# Mutating a minibinder against a HicB family protein

The target is a HicB family protein from Nonomuraea cavernae.

Target sequence: MTQQISVIIDVTRQDGYWNGIPRDTPGSGAGRTLAELEEELSAIMPLMLGCEPDEVELVYNYTGLPQEVRQDLERFRTLREQRDQIEESLRKIGSRVATRLKKEKVTDEDTGRLLGGLSRQRVGQLRAG

Starting binder: MSKTKRKQIRELLKSQKKMLKRVESLMERGVKFSEEDERVFKHAEATFKSILRKFDKGEDVSEEEYLELGENYNRLAIIIERVSRR

Predicted structure:
């Protein structure tokens, strides 16, 4: 791993700008978009810290957003992660079932029925991985 | 000074110019600044101009100098947040 220093950036929004102020480092940044803010801080923070750009990780804390919005963003991210994990598990289990039933000479149509109504095309996709 | 450091200092100077213009805009709109805030702004402006002149001449900008630019930016950012809250 080349990233060794985490810089916590407190982010507020004022006057059409996203403003980023690092907690313990000189320098700051601003941008009309979060991408612009990140670009500016990524150039400046390594200079202020005396290190290489790939040795810095920027961690954004959106202290300028209302607490209830921040809580909802956290819940949204968590639910997306759970959905992604479930989808990955379904792919892995489906692949195992499709592969094993192929060896048992079960048709892809019947395999799809056993998997809860998937088409034989989707069974083939699951087996291929 | 390395090519990478020169590019980083250029970005810092661009950010300083942008910040100084934001403060000037607020002053022109009549936003109240304390005497201390005005001293901070004037110091930051003078430091920026001095270092920009050195940079444009191809002279090296020392670590002390670009760290001071960073500190000035932090002070100005805090001032803007305070005076923009109503």
């Amino acid at each position: 791993m080349t990233q060794q220093i985490s810089v916590i950036i407190d982010v507020t929004r004022q006057d059409g700008y996203w403003n980023g102020i690092p907690r313990d480092t000189p320098g700051s940044g601003a941008g009309r978009t979060l991408a612009e803010l990140e670009e500016e801080l990524s150039a400046i923070m390594p200079l202020m810290l005396g290190c290489e750009p790939d040795e810095v990780e920027l961690v954004y804390n959106y202290t300028g957003l209302p607490q209830e919005v921040r809580q909802d963003l956290e819940r949204f991210r968590t639910l997306r992660e759970q959905r992604d994990q479930i989808e990955e598990s379904l792919r892995k289990i489906g692949s195992r079932v499709a592969t094993r039933l192929k060896k048992e000479k079960v048709t892809d149509e019947d395999t799809g029925r056993l998997l809860g109504g998937l088409s034989r095309q989707r069974v083939g996709q699951l087996r291929a991985g | 000074m390395s090519k990478t450091k020169r590019k980083q200092i250029r970005e810092l100077l661009k950010s300083q110019k942008k910040m100084l213009k934001r403060v000037e805009s607020l002053m022109e709109r009549g936003v109240k600044f304390s005497e201390e805030d005005e001293r901070v702004f004037k110091h930051a402006e003078a430091t920026f101009k001095s270092i920009l002149r050195k940079f444009d001449k191809g002279e090296d900008v020392s670590e002390e100098e670009y760290l001071e630019l960073g500190e000035n930016y932090n002070r100005l950012a805090i001032i803007i947040e305070r005076v923009s809250r109503r």

All structures and binding effects described here are computed predictions, not measurements.

## Trial 1: R22M and R85L

The starting binder is the first template. Its Arg22 rests against target Tyr17 and hydrogen-bonds to Asn19, while its Arg85 makes no lasting contact. Do R22M and R85L reduce predicted affinity?

Prediction: No, they leave it about as it is, and the template stays.

Met22 keeps the Tyr17 contact but loses the hydrogen bond. Binder Ile80 and Ser84 settle against target Gln14, which may compensate.

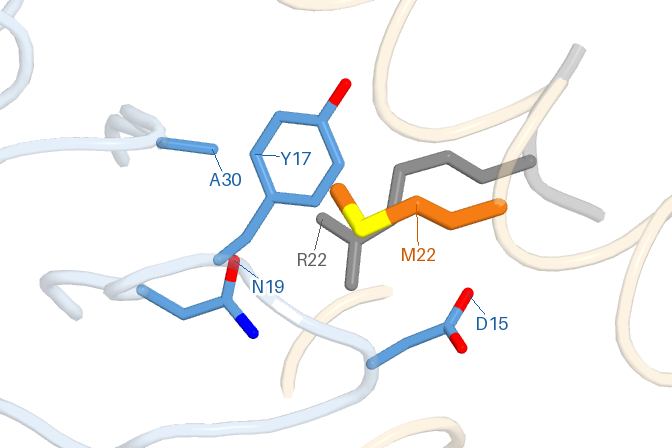
R22M beside target Tyr17 and Asn19, with the old side chain gray, the new one orange and target residues blue. These views use one predicted model apiece and draw its polar contacts as dashes; some don't hold up in repeat predictions, and the text doesn't count them.

## Trial 2: L12Q and E81D

Binder Leu12 sits against target Ile44, and binder Glu81 grazes target Thr12, Gln14 and Ile21. Do L12Q and E81D undermine what the template does well?

Prediction: Yes, severely, and both are dropped.

No reliable binding pose emerges. Placing polar glutamine against hydrophobic Ile44 is a plausible cause, though E81D could also contribute.

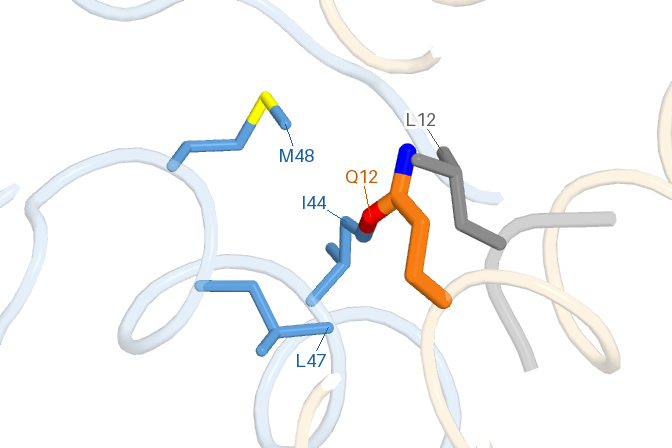
L12Q near target Ile44, Leu47 and Met48.

## Trial 3: K5R and E81K

K5R changes a binder lysine lying against target Leu47, while E81K reverses a charge near target Thr12. Is this an improvement or a regression in binding?

Prediction: A large regression, so the template is unchanged.

The binder cannot be placed with confidence. Both variants that replace Glu81 fare badly, hinting that it matters, but neither changes it alone.

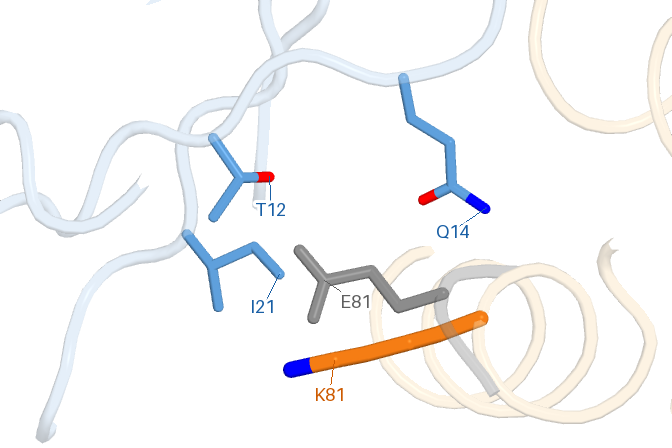
E81K near target Thr12, Gln14 and Ile21.

## Trial 4: R22Q and S84N

Binder Arg22 contacts target Tyr17 and Asn19, while binder Ser84 only brushes target Gln14. Does giving both positions amide side chains reduce predicted affinity?

Prediction: No, it raises it, and this variant becomes the template.

Gln22 preserves arginine's contacts and also touches Gln14, to which Asn84 now hydrogen-bonds. Amides can both donate and accept hydrogen bonds, which probably suits this polar patch, although either mutation could account for the gain.

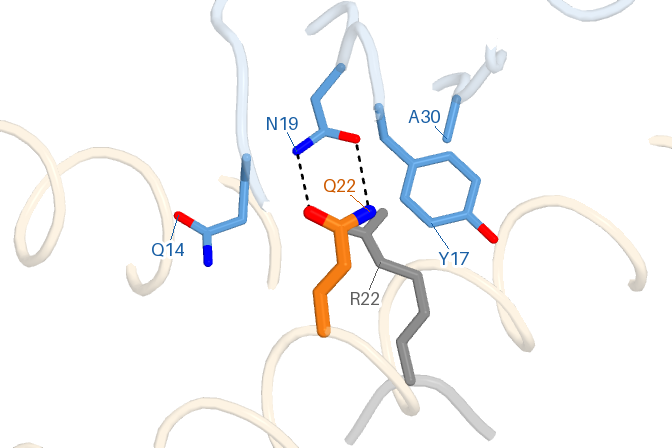
R22Q among target Gln14, Tyr17 and Asn19.

## Trial 5: E11K and L26I

Binder Glu11 touches target Ala43 and Ile44, close to the like charges of Glu39 and Glu40. Binder Leu26 leans on target Gln14. Do E11K and L26I undermine the template's binding?

Prediction: No, the variant keeps pace, but is not adopted.

Lys11 forms a salt bridge with Glu39, while Ile26 scarcely reaches Gln14. A gain at one position may cancel a loss at the other.

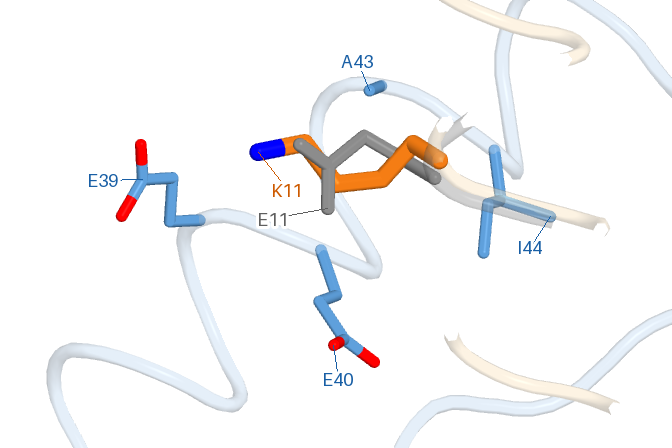
E11K beside target Glu39, Glu40, Ala43 and Ile44.

## Trial 6: Y66K and N84Q

Binder Tyr66 covers target Leu47 and Met48, and binder Asn84 hydrogen-bonds to target Gln14. Do Y66K and N84Q bring an improvement or a regression?

Prediction: A regression, and neither is kept.

Lys66 still touches both hydrophobic residues and bonds to the Leu47 backbone, but binder Leu67 loses Met48, and Gln84 meets Gln14 without a hydrogen bond. The cost may come from that lost bond, from charge on a greasy patch, or both.

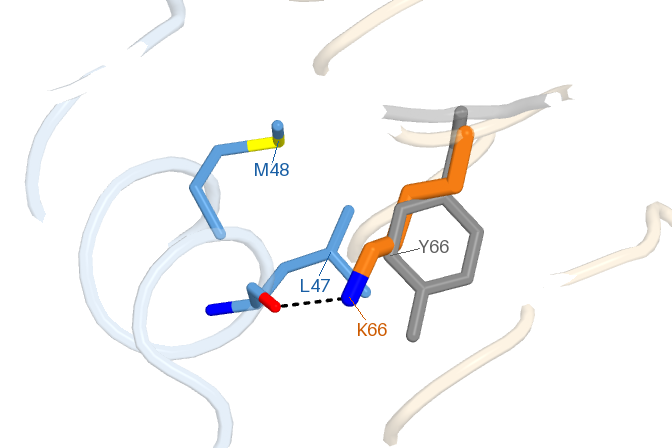
Y66K beside target Leu47 and Met48.

## Trial 7: Y73E

Binder Tyr73 makes only glancing contact with Ser28, in a target loop. Does Y73E reduce predicted affinity?

Prediction: Yes, sharply, so the template keeps Tyr73.

No convincing complex is found. With so little contact to lose, the likelier problem is the added negative charge, which may be costly to bury against the loop's backbone carbonyls.

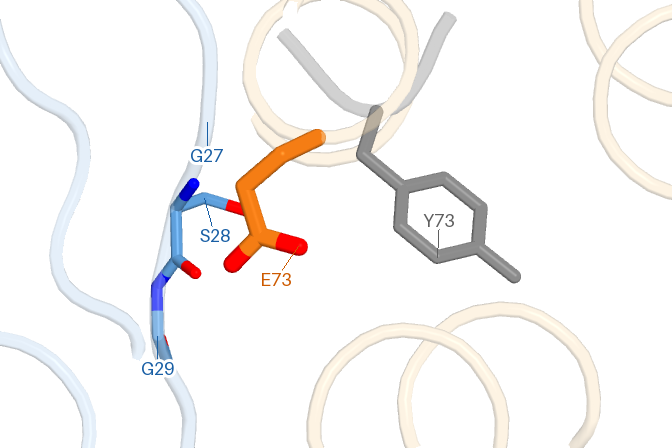
Y73E overlaid on the template's pose, near target Gly27, Ser28 and Gly29.

## Trial 8: L12F

L12F puts a larger, aromatic side chain where binder Leu12 meets target Ile44. Does it undermine what the template does well?

Prediction: Yes, badly, and it is discarded.

Phe12 reaches target Gly27 and Met48 as well as Ile44, while target Gln14 trades its packing with binder Gln22 for Asn84. These contacts do not explain so large a drop; the ring may simply be too bulky.

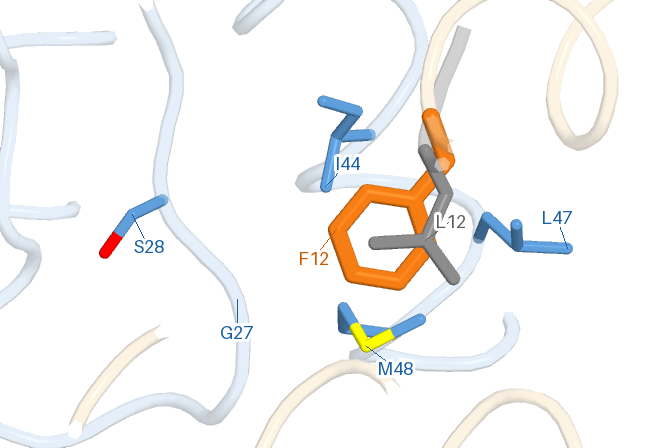
L12F among target Gly27, Ile44 and Met48.

## Trial 9: E11D and E71I

E11D shortens the binder's acidic side chain near target Glu39 and Glu40, and E71I replaces a glutamate resting on target Pro26. Is the pair an improvement or a regression?

Prediction: A steep regression, and the template stands.

There is no dependable pose to inspect. Aspartate presumably leaves the charge repulsion unresolved, and both new residues favor helices less than glutamate does, but their effects cannot be separated.

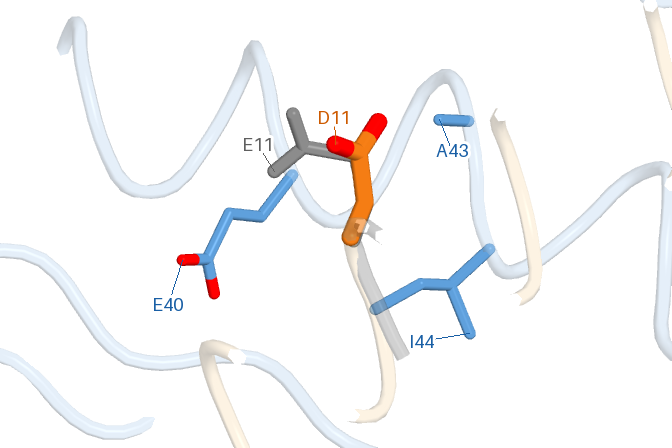
E11D overlaid on the template's pose, near target Glu40, Ala43 and Ile44.

## Trial 10: Q8Y and K14W

Binder Gln8 touches target Ala43 and Leu47 and hydrogen-bonds to the Ala43 backbone. Binder Lys14 skims target Glu40. Do Q8Y and K14W reduce predicted affinity?

Prediction: Yes, greatly, and both are set aside.

The binder's placement becomes uncertain. Tyrosine probably cannot reproduce the backbone bond, and either large ring might crowd the target helix.

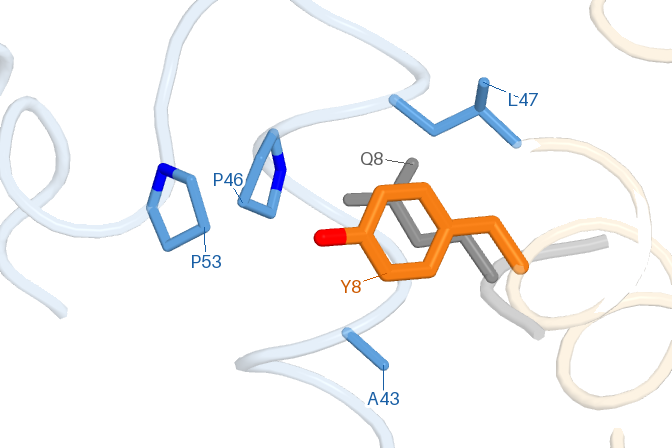
Q8Y near target Ala43, Pro46 and Leu47.

## Trial 11: Q22H

Binder Gln22 lies against target Gln14 and Tyr17 and hydrogen-bonds to Asn19. Does Q22H undermine the template's binding?

Prediction: Yes, it weakens it, so Gln22 stays.

His22 exchanges those contacts for a hydrogen bond to target Asp15. Binder Lys18, Met19 and Ser25 also lose contacts with target Tyr17, Asn19 and Asp15, respectively, suggesting that the rigid ring unsettles its neighborhood.

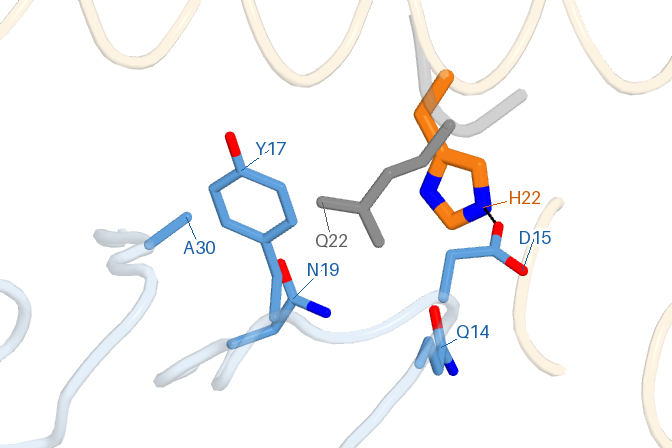
Q22H among target Gln14, Asp15, Tyr17 and Asn19.

## Trial 12: E11K

Binder Glu11 still rests on target Ala43 and Ile44, near acidic Glu39 and Glu40. Is E11K alone an improvement or a regression?

Prediction: An improvement, and it joins the template.

Lys11 lies along Glu39, Glu40 and Ala43 and forms a salt bridge with Glu39, apparently turning repulsion into attraction. Trial 5 differs only by L26I, which suggests that mutation masks the benefit there.

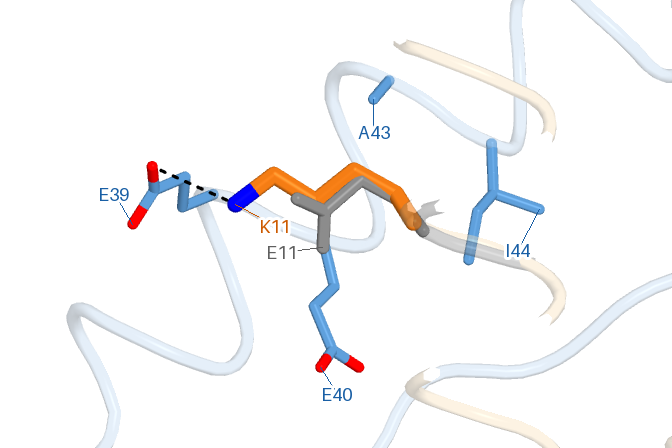
E11K facing target Glu39, Glu40 and Ala43.

## Trial 13: M19F and Y73S

In the updated template, Met19 touches target Asn19, while binder Tyr73 lies across target Ser28 and Gly29 and bonds to the Ala30 backbone. Do M19F and Y73S reduce predicted affinity?

Prediction: No, they raise it, and both are carried forward.

Phe19 spans Asn19, Ser28, Gly29 and Ala30, and Ser73 hydrogen-bonds to the Ser28 backbone. Binder Asn74 gains bonds to the backbone of target Thr25 and Ser28, though binder Ser15 loses its bonds to target Ala30 and Glu40. The new ring may fill space that tyrosine vacates, but neither mutation is tested alone.

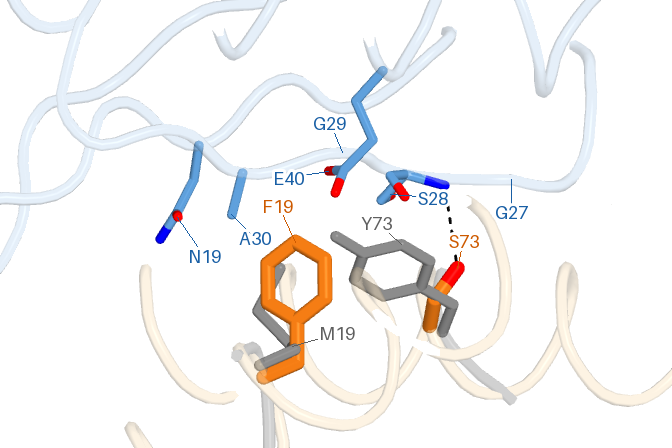
M19F and Y73S around target Asn19, Ser28, Gly29 and Ala30.

## Trial 14: K14Q and N74T

Binder Lys14 hardly contacts target Glu40, whereas binder Asn74 touches target Pro26 and hydrogen-bonds to Thr25, Gly27 and Ser28. Do K14Q and N74T undermine what the template does well?

Prediction: No, the variant keeps pace, without replacing the template.

Thr74 retains bonds to the Gly27 backbone and the Ser28 side chain, which may be enough to hold the loop. Gln14 on the binder stays peripheral.

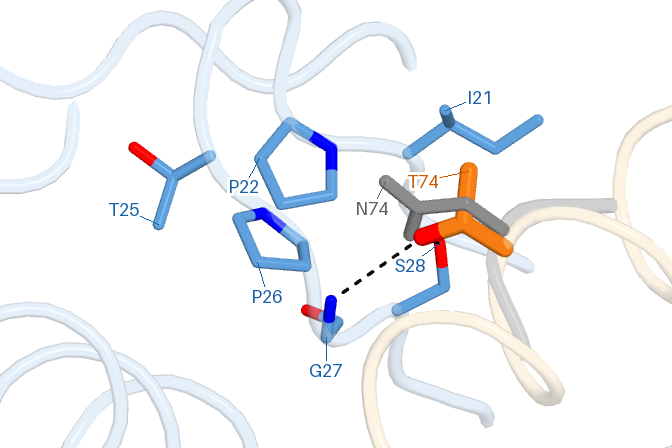
N74T beside target Thr25, Pro26, Gly27 and Ser28.

## Trial 15: S15A and L67M

Binder Ser15 touches target Glu40 and bonds to the Ser28 backbone, and binder Leu67 meets target Met48. Are S15A and L67M an improvement or a regression?

Prediction: Neither; the variant performs on par, and the template stays.

Ala15 and Met67 keep the same packing partners. Binder positions 15 and 73 both lose their bonds to Ser28, so those bonds may be dispensable.

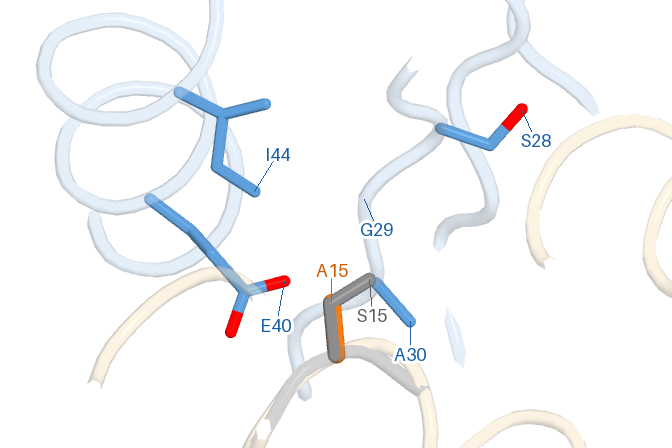
S15A near target Ser28, Ala30 and Glu40.

## Trial 16: Y66F and E81A

Binder Tyr66 sits over target Leu47 and Met48, and binder Glu81 now rests on target Thr12. Do Y66F and E81A reduce predicted affinity?

Prediction: No, it is essentially unchanged, and neither is adopted.

Phe66 keeps both contacts, suggesting that the hydroxyl is unnecessary. Ala81 only grazes Thr12, so glutamate seems inessential here. That shifts suspicion toward L12Q and K5R in trials 2 and 3, without clearing aspartate or lysine at position 81.

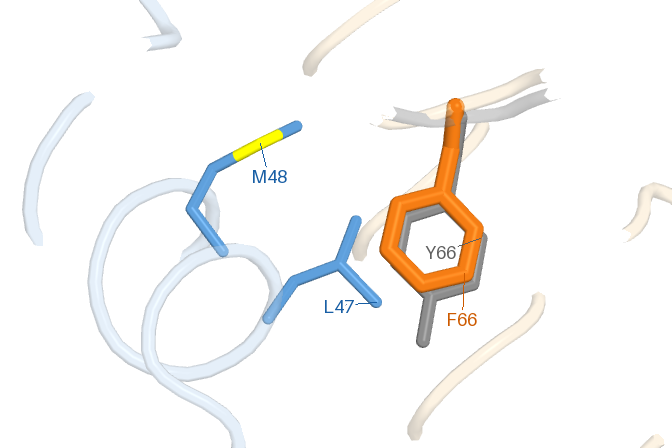
Y66F beside target Leu47 and Met48.

## The final design: E11K, M19F, R22Q, Y73S and S84N

The best design comes from trial 13. It has a confidently modelled interface and is predicted to bind far better than the starting binder.

Final binder: MSKTKRKQIRKLLKSQKKFLKQVESLMERGVKFSEEDERVFKHAEATFKSILRKFDKGEDVSEEEYLELGENSNRLAIIIERVNRR

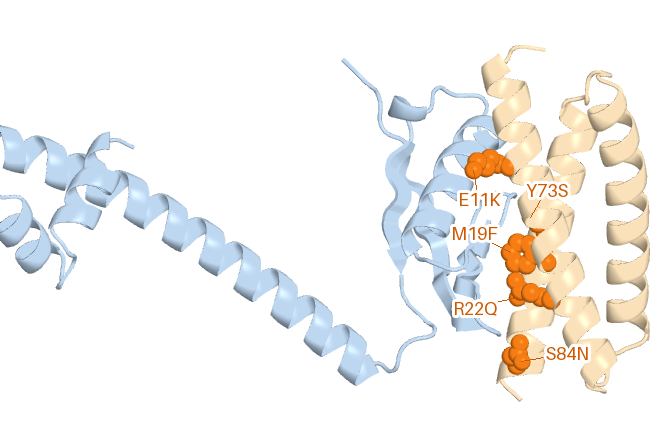
The final complex, with the target pale blue, the binder pale orange and the mutated side chains as orange spheres.

## What this target wants from a binder

Along the target helix, the predictions favor well-fitted hydrophobic contact with Ile44, Leu47 and Met48, supplied by binder Leu12, an aromatic ring at 66, and leucine or methionine at 67. Binder Gln8 adds a backbone hydrogen bond. The target's Glu39 and Glu40 call for positive partners, here binder Lys11 and Lys18.

At the target's Gln14, Tyr17 and Asn19, the favored partners are the binder amides Gln22 and Asn84. The target stretch from Thr25 to Ala30 is best served by binder Phe19 paired with a small residue at 73, plus asparagine or threonine at 74. Binder Gly70, never varied, bonds backbone to backbone with target Gly27.

The predictions argue most directly against negative charge at binder positions 11 and 73, phenylalanine at 12 and histidine at 22. Paired mutations cast less certain doubt on glutamine at 12, arginine at 5, lysine at 66 and large rings at 8 or 14.